# Tuning a minibinder against PagL, swap by swap

The target is the lipid A deacylase PagL from Piscirickettsiaceae: MFIFKRFRPSFLFICTLFMLSTSNSRAADTSNDMMMNLTILGAIGSLGYACYEGKGPCSLDPLNTDRLTLSLDVGADNSTHNERIALGADWHEALFENKHFEINGRWEVNINRWHSSKKHPVNKSGYIVGLTPVFNYTWKTGSVKPFLELGGGPQYLSDVTIENEFKSTQFQFGSILGLGIQTNRFEIGYRYLHISNANIELPNPGTDFHNLHLGLKF

The starting design is an 87-residue minibinder: SAEEEVARFLREELESTEDEIEEAVKYLRDYDGDDDEELEEIIQLWFDMAAYNYRKRKRERGEPIDVDEEALLREFKRLARNLVASQ

The predicted pose of the binder on its target:
């Protein structure tokens, strides 16, 4: 009963469409397909749990925050290089916590600039802006804590073409799989970023950035 | 000419506008890369854009879409490769 009142079916529907709409325009990259699937399943599971508990993005006061994060992600999808800056607002309370482990998260508002190192790209550069709920799974092993991140949300492209790939729509969905280590002040790790249009239109090629992640916490 | 063949294909088979045709033809004519895989990606992109615009215009006008896009892609690839090779 309580879960149904806090449940946002359109958000789950969007996430499900995102999963069903995977495209492999860069065929034969099996590791990206597996990472994409793990990311989507994890993000949907995390969101489902958050809404079951009425916390984080599904809370009655989802913009309440007592901590900000400024992050930089840099890397590439082959010849397409990116630099992503995000301002994050931590959700006020953990979704789950015991003495060894916690699930928390943050909203991220991002600007993600991309540029091609190809000699003759159809489109040489652009940017992606978006809003992403990011779930953080942290192991409380000491002052330095390993973590796993899973997220997904709307993204908007400055142009429908990224380098030599026609994305069909400027409106896209982006997902995040991250892992690394953190302290009270900063975090460092790896992020996989997947961007596609969830089969809203065809073709739906995916863009898969592999990034080094640096975060500062205030 | 090879340019005229690509332009005629886009105009007649995919109902591309003159602005769309000019953009595609100019890019393919001026392409001076030497990577065959890159060229195939670019040719695919220009077809996908033209086909997307064709489907969009048909849907907006409520008209049926009765083309064989797979066959059109094969012909476009042939014509586009010929235009690039004619440099």
């Amino acid at each position: 009963m309580f879960i149904f009142k806090r449940f946002r079916p359109s958000f789950l529907f969007i996430c499900t469409l995102f999963m069903l709409s995977t495209s492999n325009s860069r065929a034969a990259d099996t590791s990206n397909d597996m990472m994409m699937n793990l990311t989507i399943l994890g993000a949907i599971g995390s969101l489902g749990y958050a809404c079951y508990e009425g916390k984080g993005p599904c809370s009655l006061d989802p913009l309440n925050t007592d901590r900000l994060t400024l992050s930089l992600d840099v890397g590439a999808d082959n010849s397409t290089h990116n630099e992503r800056i995000a301002l994050g607002a931590d959700w006020h309370e953990a979704l789950f916590e015991n003495k060894h482990f916690e699930i928390n998260g943050r909203w991220e508002v991002n600007i993600n600039r991309w540029h091609s190192s190809k000699k003759h790209p159809v489109n040489k550069s652009g940017y992606i802006v978006g809003l992403t709920p990011v779930f953080n799974y942290t192991w409380k092993t000491g002052s330095v804590k390993p973590f796993l991140e899973l997220g997904g949300g709307p993204q908007y492209l400055s142009d429908v073409t990224i380098e030599n790939e026609f994305k069909s729509t400027q409106f896209q969905f982006g997902s995040i799989l991250g892992l690394g280590i953190q302290t009270n002040r900063f975090e460092i790790g790896y992020r996989y970023l997947h961007i596609s249009n969830a089969n809203i239109e065809l073709p739906n090629p995916g863009t898969d950035f592999h990034n080094l992640h640096l975060g500062l916490k205030f | 000419s090879a340019e005229e063949e690509v332009a005629r294909f886009l105009r007649e088979e995919l109902e591309s506008t003159e602005d769309e045709i000019e953009e595609a033809v100019k890019y393919l004519r001026d392409y001076d890369g030497d990577d065959d895989e890159e060229l195939e990606e670019i040719i695919q992109l220009w077809f996908d854009m033209a086909a997307y615009n064709y489907r969009k215009r048909k849907r907006e006008r409520g008209e049926p879409i009765d083309v064989d896009e797979e066959a059109l892609l094969r012909e476009f690839k042939r014509l586009a490769r010929n235009l690039v090779a004619s440099q």

The site consists mostly of PagL loops. At one end, target Lys118, His120, Pro121 and Val122 meet the binder's second helix, the following loop and the start of its third helix. That third helix then runs past target Asn164 and Phe166 to Glu201, Leu202 and Pro203.

Every structure and outcome here reflects a prediction model's view of the interface, and none comes from a lab measurement. Each step modifies the current lead, the best design so far, and is compared with it.

## E38D

What happens when binder Glu38, early in helix 3, shortens to aspartate? The design ranks higher and becomes the current lead.

Asp38 keeps the salt bridge to target Lys118 and also rests against that lysine, suggesting a snugger fit. Binder Glu41 gains a hydrogen bond to target Asn164, though it now sits near the like-charged Glu163. Binder Tyr27 loses its bond to the target's His120 backbone.

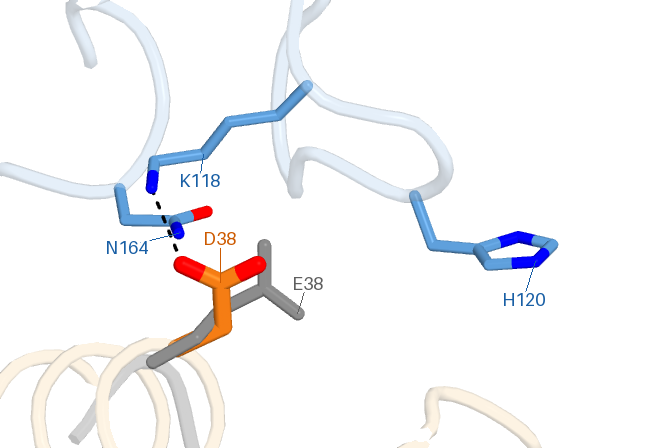
E38D beside target Lys118, His120 and Asn164, with the old side chain in gray, the new one in orange and target residues in blue. These views use one predicted model apiece and draw its polar contacts as dashes; the discussion ignores those that don't recur across predictions.

## E15G/Y27H

How does the binder fare with glycine at loop position 15 and histidine at 27 in helix 2? This is a predicted gain, and both swaps carry forward.

Position 15 has no lasting target contact either way, and His27 lies against target Val122 as tyrosine did. Nearby, binder Tyr31 and Asp32 engage target His120, while binder Trp46 reaches Val122. The smaller ring may let its neighbours settle, but this step cannot separate the swaps.

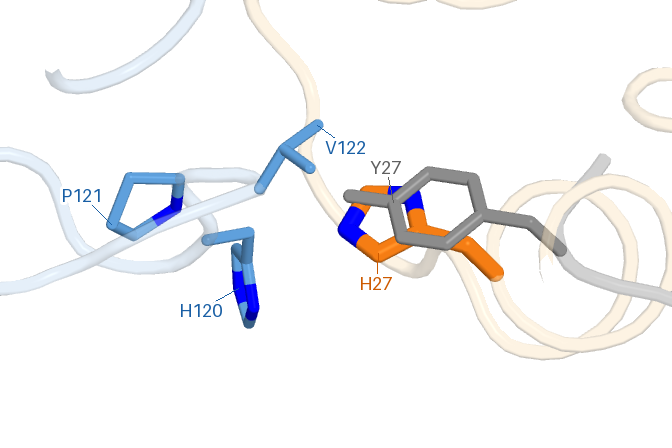
Y27H with target His120, Pro121 and Val122.

## Y52E

Can glutamate stand in for binder Tyr52 in helix 3? The design ranks far lower.

Tyrosine lies across target Phe166, Ser168 and Glu201. Glutamate retains only the Phe166 packing and brings a negative charge close to Glu201, so lost surface and repulsion probably both contribute.

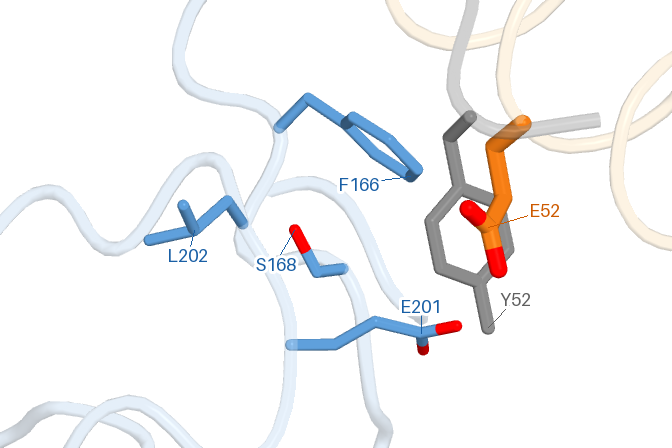
Y52E with target Phe166, Ser168 and Glu201.

## D38Y

What if binder Asp38 becomes tyrosine? The result is a large predicted loss.

The ring touches target Lys118 and Asn164 and hydrogen-bonds to the latter, but the salt bridge is gone. Binder Asp32 and Glu41 also lose their hydrogen bonds. In this setting, new bonds from binder His27 to target His120 and Pro121 apparently fail to compensate.

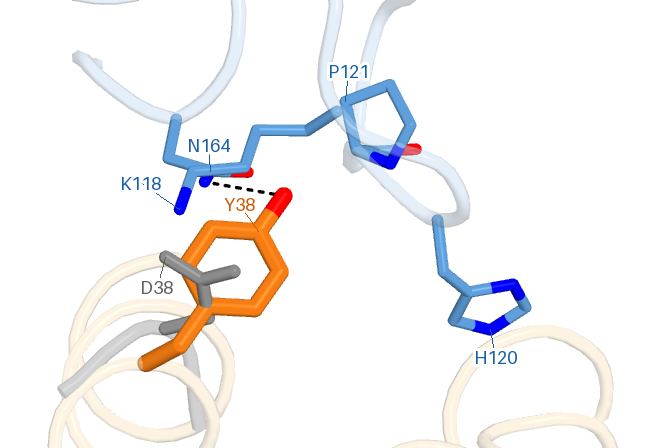
D38Y with target Lys118, His120, Pro121 and Asn164.

## E41F/R55H

What comes of putting phenylalanine at 41 and histidine at 55, both in helix 3? By the model, the design is far less likely to bind.

In the current lead, Glu41 hydrogen-bonds to target Asn164, and Arg55 to the backbone of target Leu202. The variant cannot be placed reliably on PagL, so there are no new contacts to explain the drop or divide the blame.

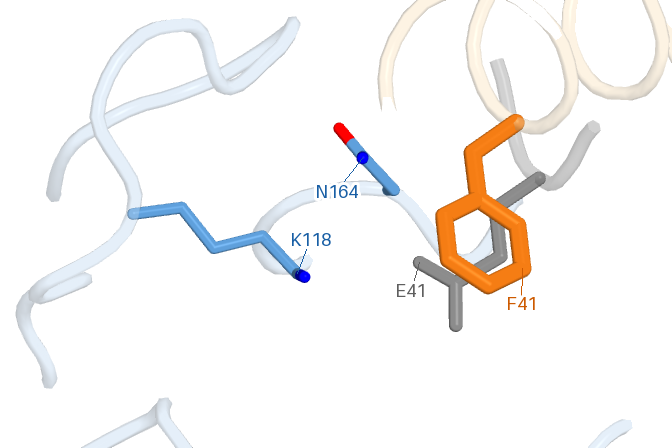
E41F with target Lys118 and Asn164.

## I42K/D48S

How does helix 3 take lysine at 42 and serine at 48? The pair ranks much lower.

Ser48 keeps aspartate's contacts with target Phe166 and Pro203. Lys42 still meets target Val122 and adds a bond to the His120 backbone, but binder His27, Tyr31 and Asp32 lose contacts with that loop. A long, charged side chain may disturb this corner, though the serine could also matter.

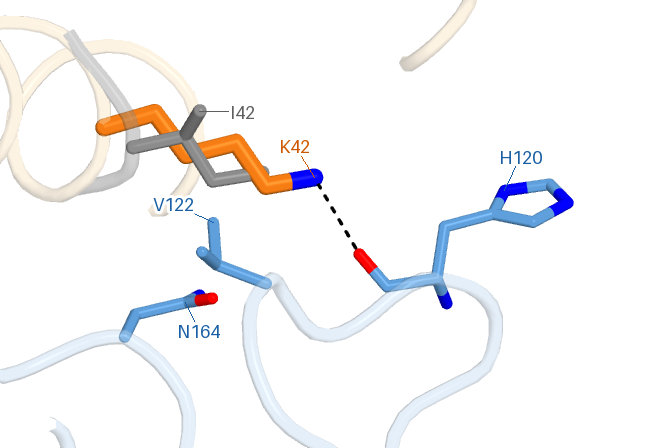
I42K with target His120, Val122 and Asn164.

## D32H/Y52F

What about histidine at loop position 32 with phenylalanine at 52? The ranking is essentially unchanged, and the current lead stays.

Phe52 covers target Phe166, Ser168 and Glu201 just as tyrosine does, suggesting that the ring matters more than its hydroxyl. His32 gives up aspartate's hydrogen bond to target His120. That bond looks dispensable, unless the swaps offset each other.

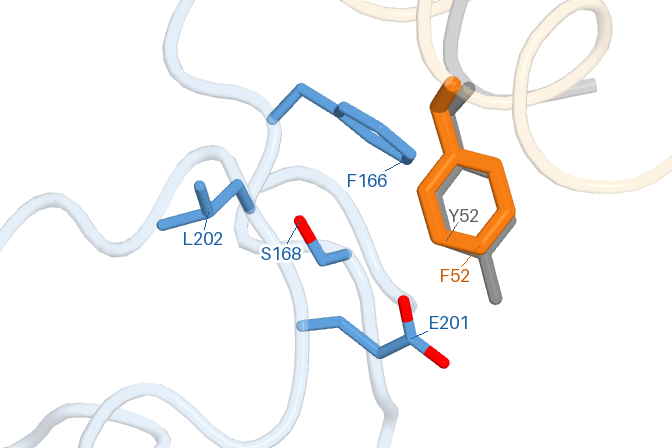
Y52F with target Phe166, Ser168 and Glu201.

## E41M

Does uncharged methionine suit binder position 41? The variant is expected to be a weaker binder.

Methionine removes the like-charge pairing with target Glu163, but merely leans on Asn164 where glutamate makes a hydrogen bond. That bond seems worth more than the relief from repulsion.

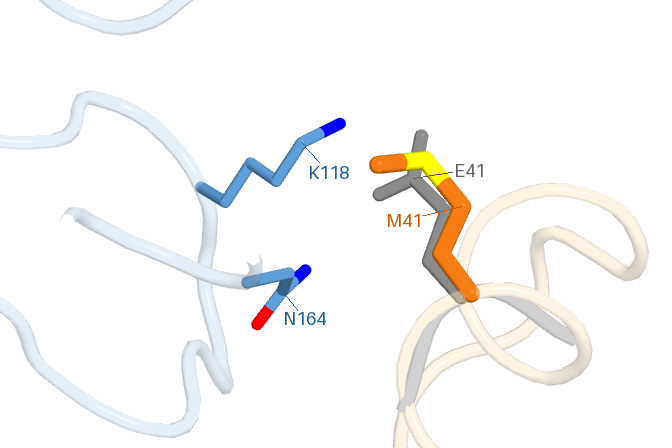
E41M with target Lys118 and Asn164.

## I42T

What does threonine do in place of binder Ile42? It brings a large predicted loss.

Isoleucine sits against target Val122, whereas the smaller, more polar threonine only grazes Val122 and Asn164. Binder Tyr31 also slips off target His120. The hydrophobic contact at 42 probably helps hold the surrounding interface in place.

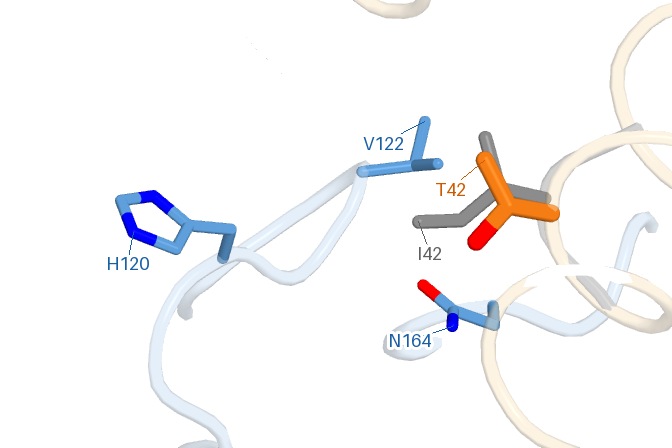
I42T with target His120, Val122 and Asn164.

## G33S/R59M

How do serine at loop position 33 and methionine at 59 in helix 3 fare together? They rank far below the current lead.

Met59 cannot reproduce arginine's salt bridge to target Glu201. Ser33 loses glycine's faint touch on target His120, and binder Tyr31 and Asp32 let go of that histidine too. Both ends of the interface change, so either swap could be responsible.

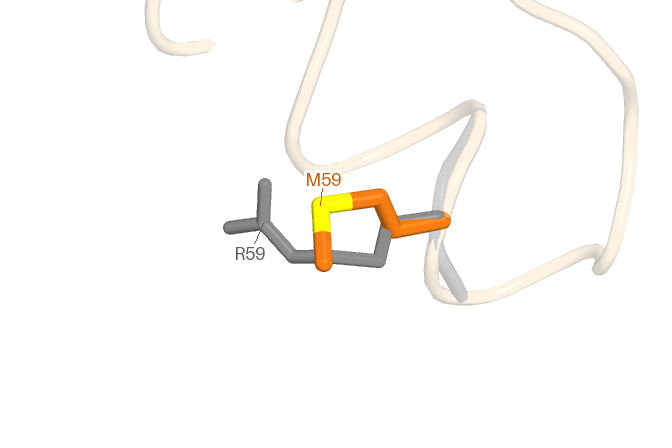
R59M, with the old binder laid onto the new pose and no target residue near enough to draw.

## E41T/Y52L

What if binder Glu41 becomes threonine and Tyr52 becomes leucine? The model finds this design less likely to bind.

Thr41 only brushes target Asn164, without the hydrogen bond. Leu52 keeps target Phe166 and Ser168 but no longer reaches Glu201. The drop is milder than with Y52E, consistent with position 52 tolerating a hydrophobic side chain better than an acid.

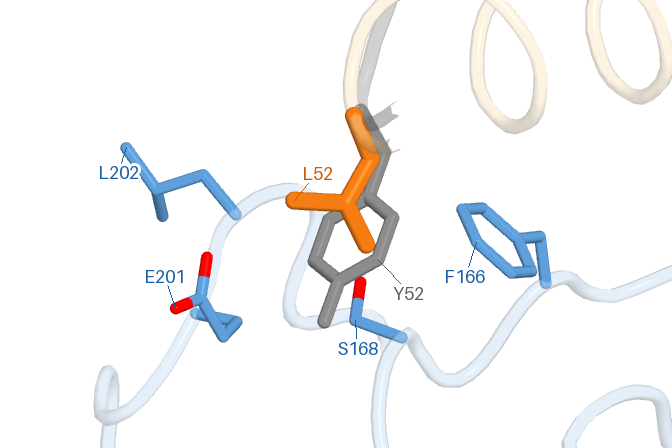
Y52L with target Phe166, Ser168 and Glu201.

## R55V/R59S

Can valine and serine replace the arginines at 55 and 59 in helix 3? The design is expected to be a much weaker binder.

Both the hydrogen bond to the target's Leu202 backbone and the salt bridge to Glu201 disappear. Val55 instead touches target Ile3 and Phe4, apparently a poor substitute for arginine's long polar reach.

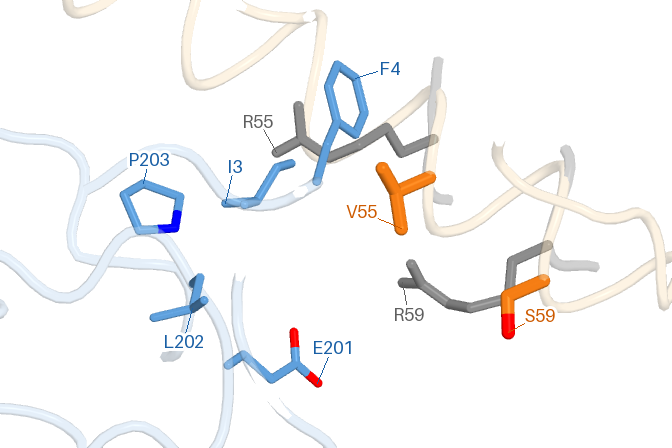
R55V/R59S with target Ile3, Phe4, Glu201 and Leu202.

## D38Y/L45A

What happens when tyrosine at 38 comes with alanine at 45, two turns along helix 3? The design ranks higher and takes over as the current lead.

Tyr38 gives up the salt bridge but lies against target Lys118, Pro121 and Asn164, with hydrogen bonds to Glu163 and Asn164. Ala45 keeps only Asn164 from leucine's contacts with target Val122, Asn164 and Glu165. Binder His27 gains packing and hydrogen bonds with target His120, while binder Asp32 loses its bond there.

Since D38Y alone is a large predicted loss, L45A makes the difference in this background. Trimming leucine may let the helix shift so that the ring seats better. L45A by itself is untested.

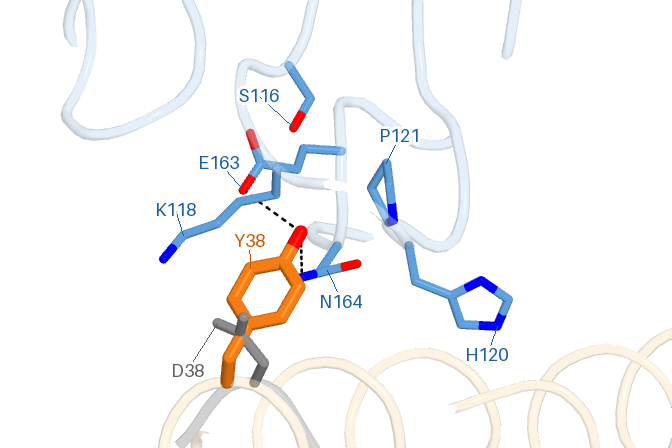
D38Y with target Lys118, Pro121, Glu163 and Asn164.

## H27Y

What does returning binder position 27 to tyrosine do? The design ranks lower.

Tyr27 still bonds to the backbone of target His120 and Pro121. However, it no longer packs against His120, and the hydrogen bond from its own backbone to that residue is lost. Compact histidine seems to fit this loop better.

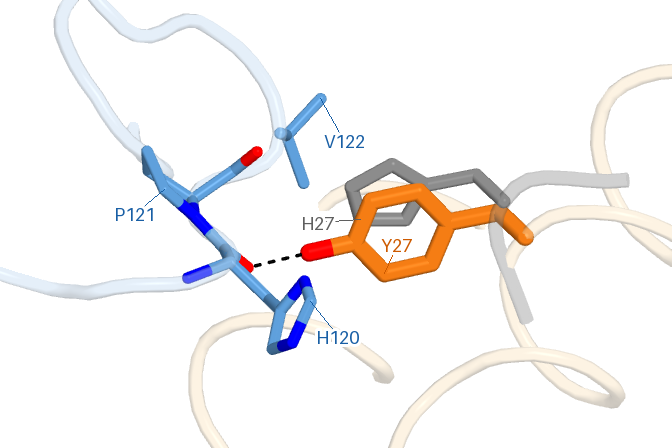
H27Y with target His120, Pro121 and Val122.

## H27Y/Y31Q

And if tyrosine at 27 is paired with glutamine at loop position 31? The predicted loss is large.

The model finds no dependable placement, so the new contacts are unknown. The drop exceeds that of H27Y alone, which points to a role for binder Tyr31, plausibly through its ring resting on target His120.

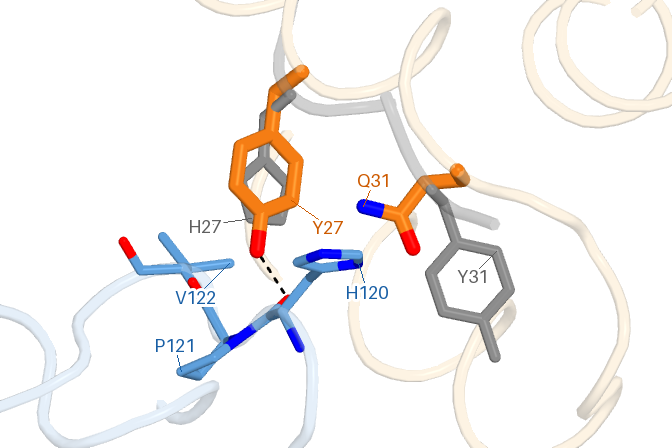
H27Y/Y31Q with target His120, Pro121 and Val122.

## H27F/R59G

How does the binder respond to phenylalanine at 27 and glycine at 59? It becomes far less likely to bind, by the model.

Phe27 touches target His120, Pro121 and Val122 but makes none of histidine's hydrogen bonds. Gly59 forfeits the salt bridge to target Glu201. Both losses could matter, and their shares cannot be separated.

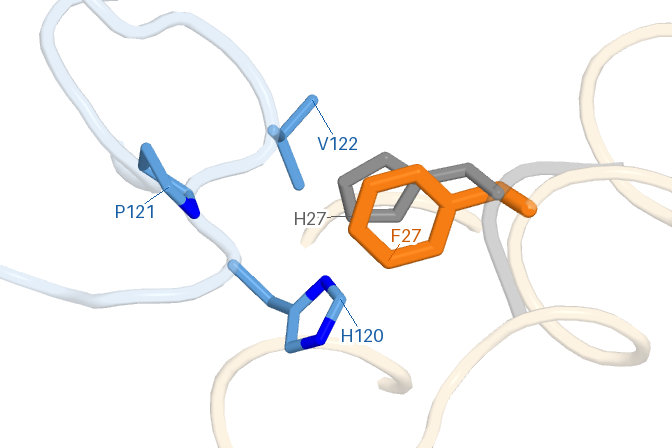
H27F with target His120, Pro121 and Val122.

## I42F/R55Y

What do aromatic rings at binder positions 42 and 55 bring? The design ranks far lower.

Phe42 spreads from target Val122 onto His120 and Pro121, while binder His27 loses its bonds to their backbone, suggesting crowding. Tyr55 drops arginine's bond to target Leu202 and finds no steady partner.

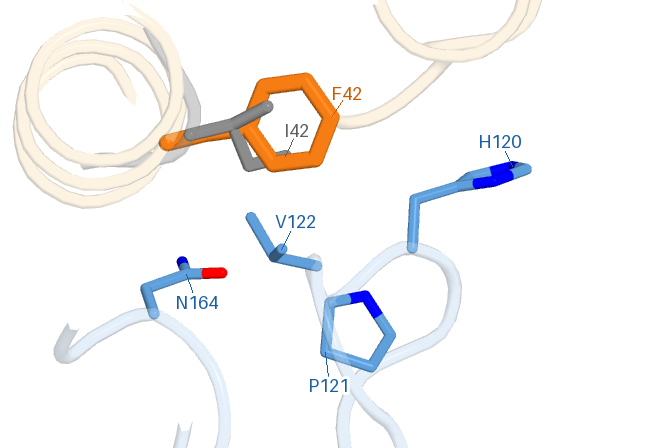
I42F with target His120, Pro121, Val122 and Asn164.

## The resulting design: E15G/Y27H/E38Y/L45A

The overall best comes from the D38Y/L45A step. It ranks far above the start, and its interface is confidently predicted.

Its sequence is: SAEEEVARFLREELGSTEDEIEEAVKHLRDYDGDDDEYLEEIIQAWFDMAAYNYRKRKRERGEPIDVDEEALLREFKRLARNLVASQ

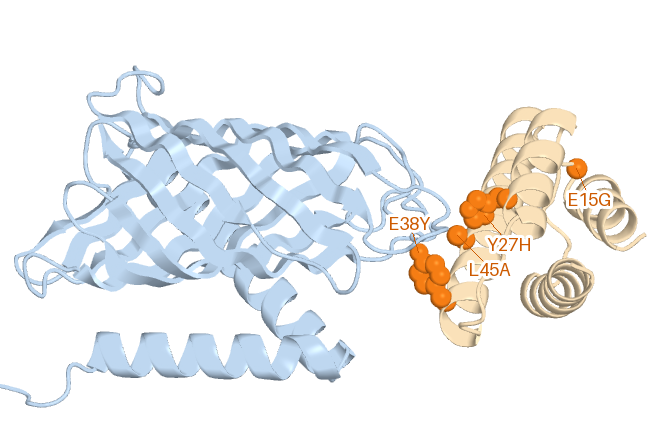
The final complex, with PagL in pale blue, the binder in pale orange and side chains that differ from the start as orange spheres.

## What PagL wants from a binder

Around target His120 and Val122, the predictions favor a compact, hydrogen-bonding histidine at binder position 27, tyrosine at 31 and a medium-sized hydrophobe such as isoleucine at 42. Threonine at 42 ranks far lower, as do paired swaps placing lysine or phenylalanine there. The bond from binder Asp32 appears optional.

Near target Asn164, they favor a hydrogen-bonding glutamate at binder position 41. Positions 38 and 45 are best chosen together: aspartate suits 38 alongside Leu45, while tyrosine pays off alongside the smaller Ala45. In that final arrangement, binder Asp35 supplies a salt bridge to target Lys118.

At the far end, binder Asp48, Met49 and an aromatic ring at 52 cover target Phe166, and arginines at 55 and 59 reach the target's Leu202 backbone and Glu201. Every design lacking either arginine ranks far lower, although neither is swapped alone. The predictions favor keeping both, and avoiding a negative charge at 52 beside target Glu201.